Engineer: The target is a DUF3168 domain-containing protein from Burkholderiales.

Target sequence: MSMESDLSTLLKTVCPRTFPDVADIGTAPPFIAWQLLGGESLRALDNTALDKRNSYVQVSVYSLTRAESLAKIRAAEEAMCASHAFTCTPMGEPLATYEPDTKLYGAIQRFSIWAAR

Starting minibinder: DLIKIAIRFYREREKAAQKIEELKEKNGGHLGSGMSEEDIDYLFDLKRDWNIAAVFLNYTIAKIMQ

Analyst: All structures and outcomes here are computed predictions, plausible but unconfirmed by measurement.

Engineer: Binder Lys47 touches target Leu37, while Asn51 hydrogen-bonds to target Asp21 and Ser60. Do Lys47 to Glu and Asn51 to His make a better or worse binder?

Analyst: A far worse one, by prediction. No reliable bound arrangement emerges, and either substitution could be responsible.

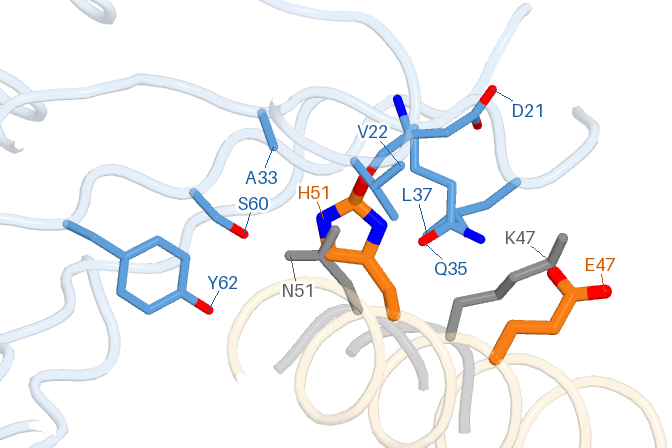
Lys47 to Glu and Asn51 to His, with old side chains gray, new ones orange, and target residues including Asp21, Leu37 and Ser60 blue. Each close-up shows one of several predicted models, with close polar atoms joined by dashes; the text counts only contacts that most of the models share.

Engineer: Binder Tyr59 rests against target Pro29, Thr102 and Leu104. Is binding impaired by Tyr59 to Met?

Analyst: Yes, predicted binding is impaired. Methionine reaches target Phe31 but loses Leu104, suggesting that the broad ring fills this patch better.

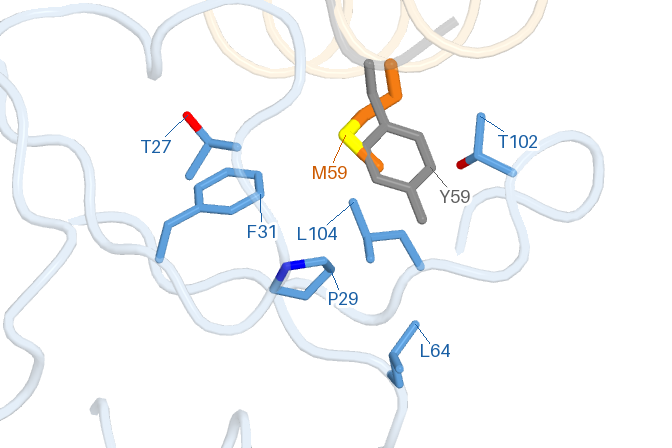
Tyr59 to Met, with target Pro29, Phe31, Thr102 and Leu104.

Engineer: Binder Ile52 touches target Ile108, next to Asn51's hydrogen bonds. Say whether Asn51 to His with Ile52 to Leu hurts or helps.

Analyst: It hurts predicted binding. Both positions keep their partners and add target Tyr62, so the contacts don't explain the decline.

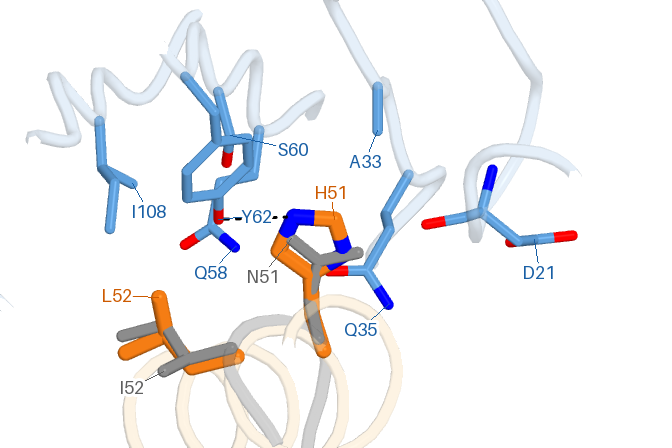
Asn51 to His and Ile52 to Leu, with target Asp21, Tyr62 and Ile108.

Engineer: Binder Ile61 leans on target Ile25. With Ile61 to Pro, would binding suffer?

Analyst: Yes, it is expected to suffer badly, with no dependable fit. Proline lacks a backbone amide hydrogen and probably disrupts the binder's second helix.

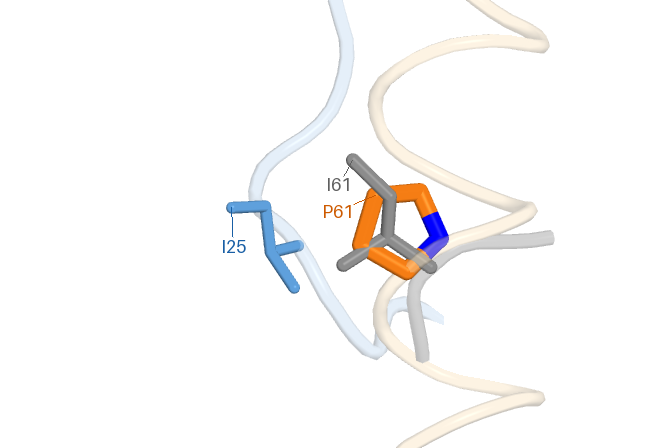
Ile61 to Pro, with target Ile25.

Engineer: Binder Arg48 touches target Gln58, Leu95 and Ile108, near the target's like-charged Arg110. Estimate the effect of Arg48 to Met, with Tyr59 to Thr at the target's Pro29 patch.

Analyst: It likely impairs binding. Met48 loses target Gln58, and Thr59 loses Pro29. Those losses may outweigh any relief from charge repulsion.

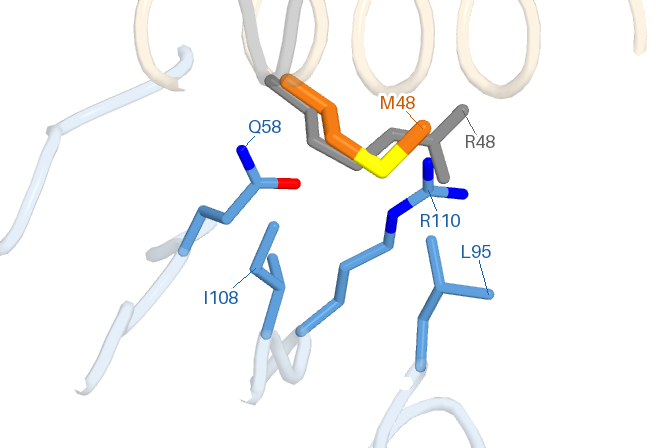
Arg48 to Met, with target Gln58, Leu95, Ile108 and Arg110.

Engineer: Phe9, on the binder's first helix, lies against target Glu99, Asp101 and Thr102. Does Phe9 to Val make a better or worse binder?

Analyst: A much worse one in the predictions, with no convincing complex. Valine may be too short to cover that surface.

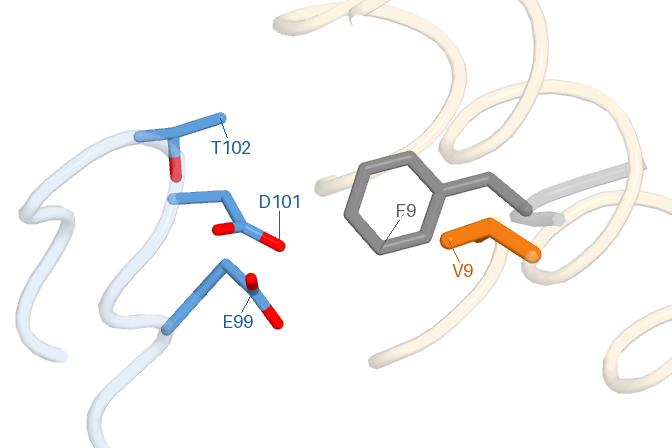
Phe9 to Val, with target Glu99, Asp101 and Thr102.

Engineer: Binder Phe56 sits among target Tyr62, Glu99, Thr102 and Leu104, and Asn58 hydrogen-bonds to the target's Ala23 backbone. Is binding impaired by Phe56 to Lys with Asn58 to Phe?

Analyst: Yes, modelled binding is impaired. Lys56 keeps only Thr102, Phe58 trades the hydrogen bond for contact with target Val22, and binder Arg8 loses its salt bridge to Glu99. Lost aromatic packing and lost polar pairing could both contribute.

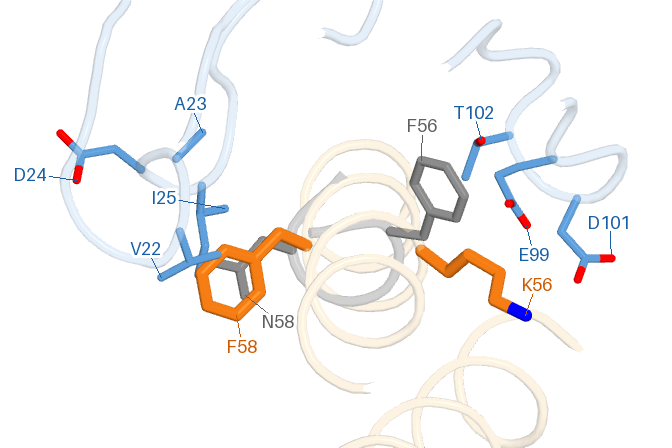
Phe56 to Lys and Asn58 to Phe, with target Val22, Ala23, Glu99 and Thr102.

Engineer: Consider Phe9 to Asp with Tyr59 to Ile, replacing binder rings that both touch target Thr102. Would binding suffer?

Analyst: Yes, severely, as computed. This variant finds no credible placement. Target Glu99 and Asp101 may repel the aspartate, though its effect isn't isolated.

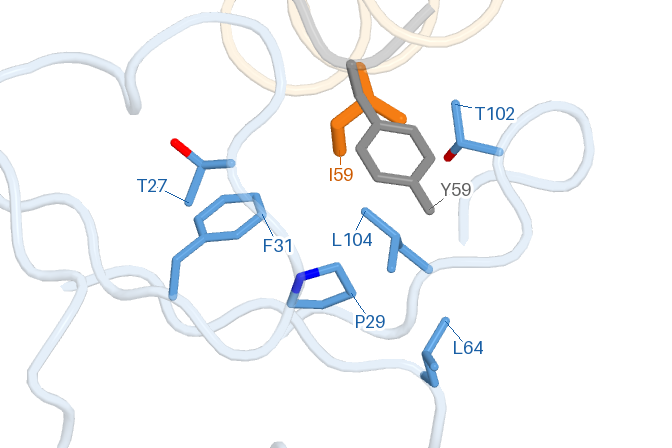
Tyr59 to Ile, with target Pro29, Thr102 and Leu104.

Engineer: Binder Phe44 covers target Leu37, Tyr56, Met91 and Arg110, and Asn51 bonds to target Asp21 and Ser60. Estimate the effect of Phe44 to Val with Asn51 to Gln.

Analyst: It likely improves binding, and this variant replaces the start as the working design. Val44 keeps only Leu37. Gln51 gives up Ser60 but hydrogen-bonds to the backbones of target Asp21 and Trp34, while binder Lys47 gains a backbone hydrogen bond to target Gln35. Glutamine's longer reach may outweigh the lost packing, but the substitutions come together.

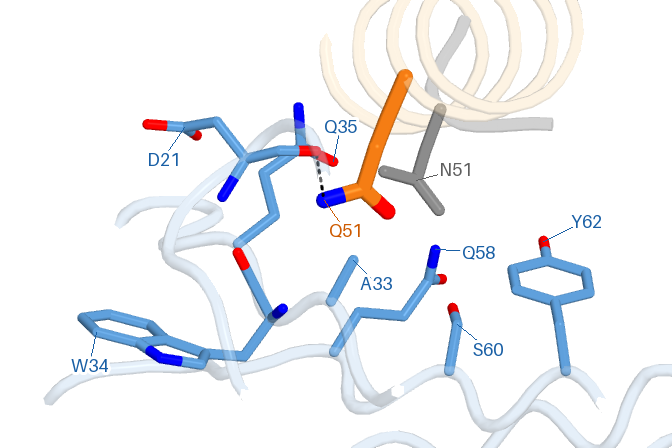
Asn51 to Gln, with target Asp21, Trp34 and Gln35.

Engineer: Binder Arg48 now touches target Gln58, and Phe56 still lies between target Tyr62 and Leu104. Do Arg48 to His and Phe56 to Tyr make a better or worse binder?

Analyst: A far worse one is predicted, with no trustworthy docking. The added hydroxyl might crowd its site, or histidine might fit poorly.

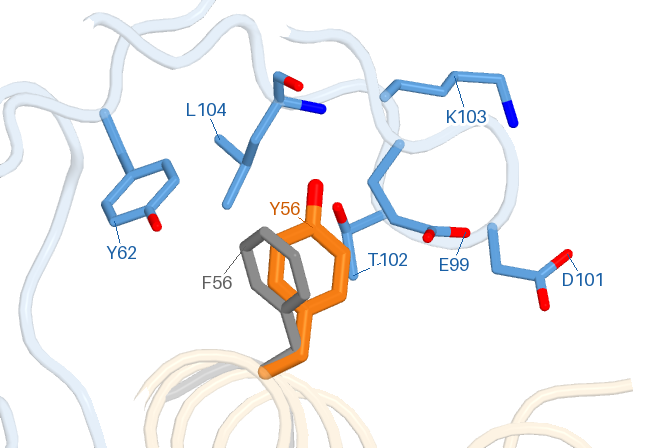
Phe56 to Tyr, overlaid on the earlier design's pose, with target Tyr62, Glu99 and Leu104.

Engineer: Binder Ala54 touches target Val22. Is binding impaired by Ala54 to Val?

Analyst: Yes, computed binding weakens. The Val22 contact persists, so lost contacts aren't the explanation. Branched valine may simply suit the helix less well.

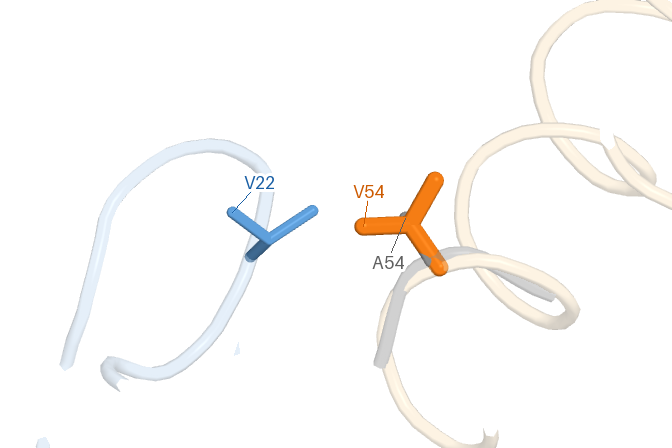
Ala54 to Val, with target Val22.

Engineer: Binder Arg8 forms salt bridges with target Glu99 and Asp101, and Lys47 meets target Gln35 and Leu37. Say whether Arg8 to Lys with Lys47 to Pro hurts or helps.

Analyst: It hurts greatly in the predictions, leaving no clear binding mode. A proline within the helix is the likelier cause, since lysine preserves position 8's charge, but neither is tested alone.

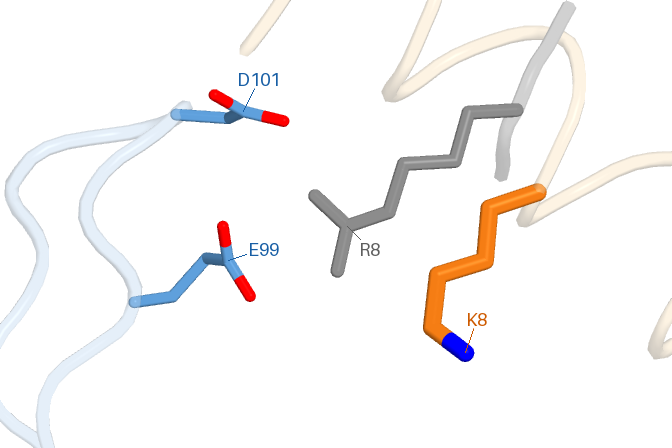
Arg8 to Lys, overlaid on the earlier design's pose, with target Glu99 and Asp101.

Engineer: Binder Gln51 bonds to the target backbone at Asp21 and Trp34. With Gln51 to Glu, would binding suffer?

Analyst: Yes, predicted binding drops sharply, and no reliable complex appears. Glutamate has a similar shape, but its charged side chain cannot donate hydrogen bonds and probably repels Asp21.

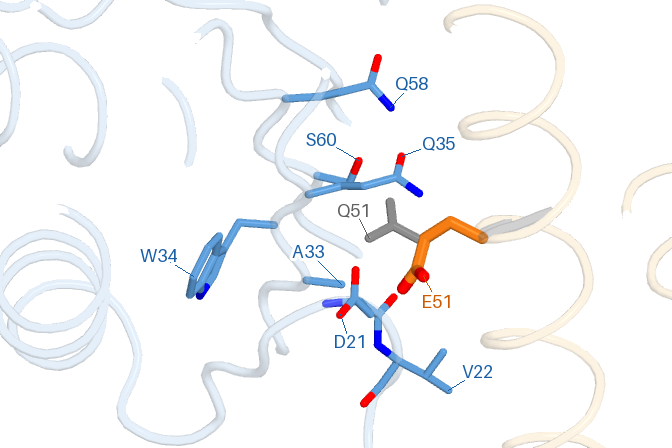
Gln51 to Glu, overlaid on the earlier design's pose, with target Asp21 and Trp34.

Engineer: Binder Phe9 faces target Glu99 and Asp101, and Asn58 meets target Ala23 and Ile25. Estimate the effect of Phe9 to Glu with Asn58 to Phe.

Analyst: It likely impairs binding severely, with no convincing placement. Putting an acid among acids and removing a bond to the target backbone are both plausible causes.

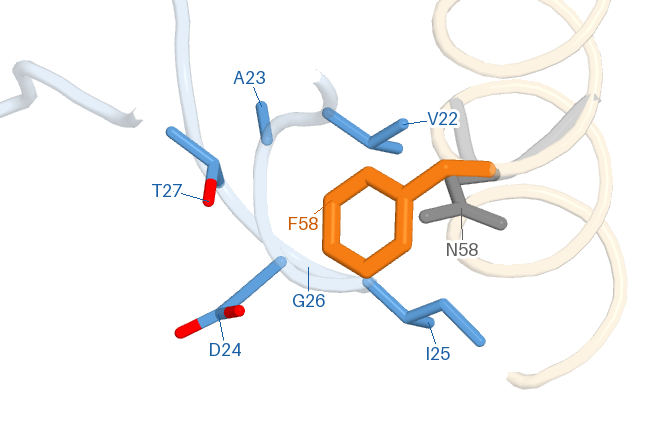
Asn58 to Phe, overlaid on the earlier design's pose, with target Ala23 and Ile25.

Engineer: Binder Tyr42 has no lasting target contact, and Val44 touches target Leu37. Do Tyr42 to Arg and Val44 to Phe make a better or worse binder?

Analyst: A better one, as modelled, and both enter the working design. Phe44 regains target Tyr56, Met91 and Arg110 and adds a backbone hydrogen bond to Gln58. Binder Asp41 pairs with Arg110, though Gln51 loses its Trp34 bond. The restored ring plausibly helps, but Arg42, still without steady contact, could contribute indirectly.

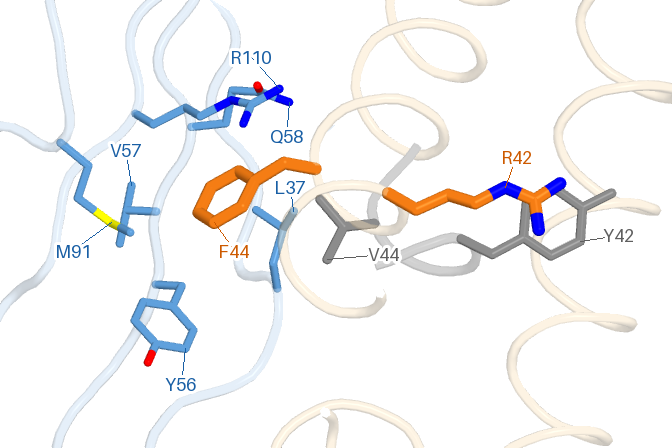
Tyr42 to Arg and Val44 to Phe, with target Leu37, Tyr56, Met91 and Arg110.

Engineer: Binder Leu43 only grazes target Leu37. Is binding impaired by Leu43 to Gln?

Analyst: Yes, it is predicted to weaken. Gln43 hydrogen-bonds to Leu37's backbone, but binder Gln51 loses contact with target Ala33. The new bond may not repay the cost of shedding water.

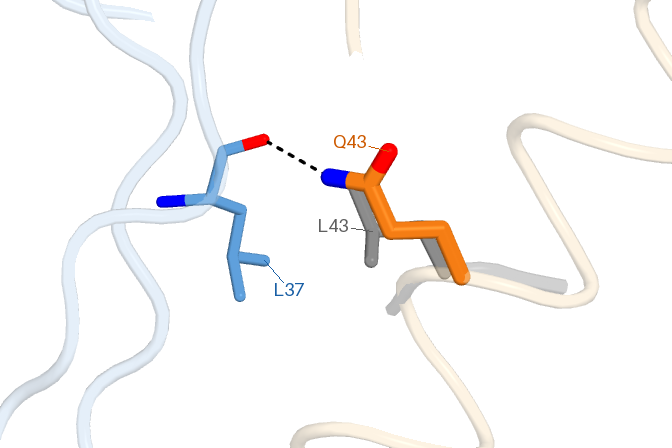
Leu43 to Gln, with target Leu37.

Engineer: Binder Arg48 lies along target Gln58, Leu95 and Ile108, close to Arg110. Say whether Arg48 to Glu hurts or helps.

Analyst: It helps predicted binding and joins the working design. Glu48 keeps Gln58 and Ile108 and forms a salt bridge with Arg110, while binder Gln51 recovers its Trp34 bond. Turning repulsion into attraction apparently outweighs losing binder Asp41's salt bridge and some Phe44 packing.

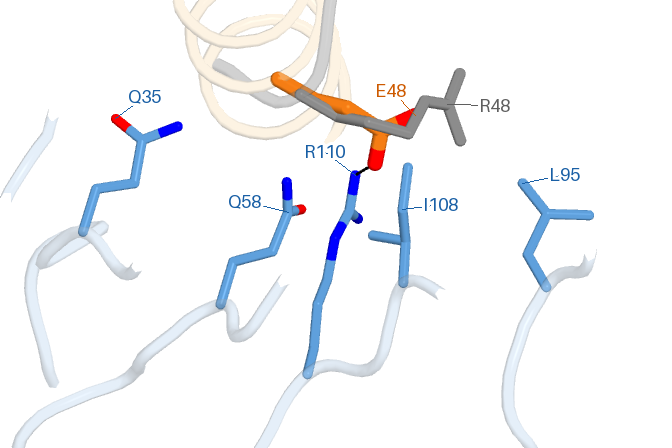
Arg48 to Glu, with target Gln58, Ile108 and Arg110.

Engineer: Which design is best overall?

Analyst: The one carrying Tyr42 to Arg, Arg48 to Glu and Asn51 to Gln, with Phe44 restored. It is predicted to bind far better than the start, with a confidently modelled interface.

Final sequence: DLIKIAIRFYREREKAAQKIEELKEKNGGHLGSGMSEEDIDRLFDLKEDWQIAAVFLNYTIAKIMQ

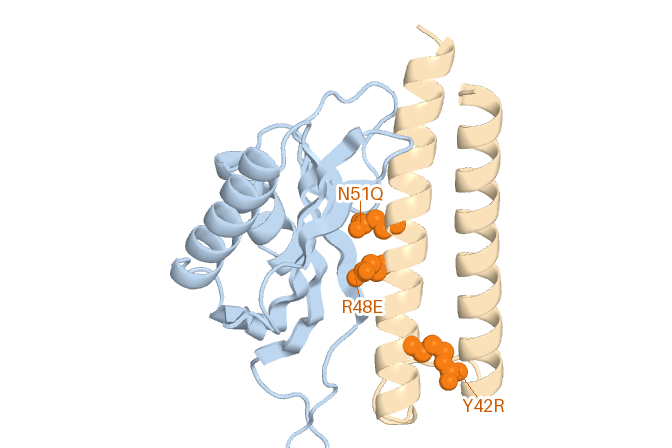
The final complex, with the target pale blue, the binder pale orange, and side chains that differ from the start as orange spheres.

Engineer: What does this target want from a binder?

Analyst: The predictions favor an unbroken helix across the target's strands and neighboring loops. On that helix, they favor an acid at 48, joining Asp45 against target Arg110, and a neutral glutamine at 51 to reach the target backbone. They also favor a small alanine at 54 and aromatic rings at 9 and 59. Support for binder Phe44, Phe56 and the hydrogen-bonding Asn58 is less direct, coming from paired substitutions, as is support for Arg8 opposite target Glu99 and Asp101.

They disfavor proline in that helix, glutamate at 51 and probably acids at 9. Extra contacts alone don't ensure better predicted binding.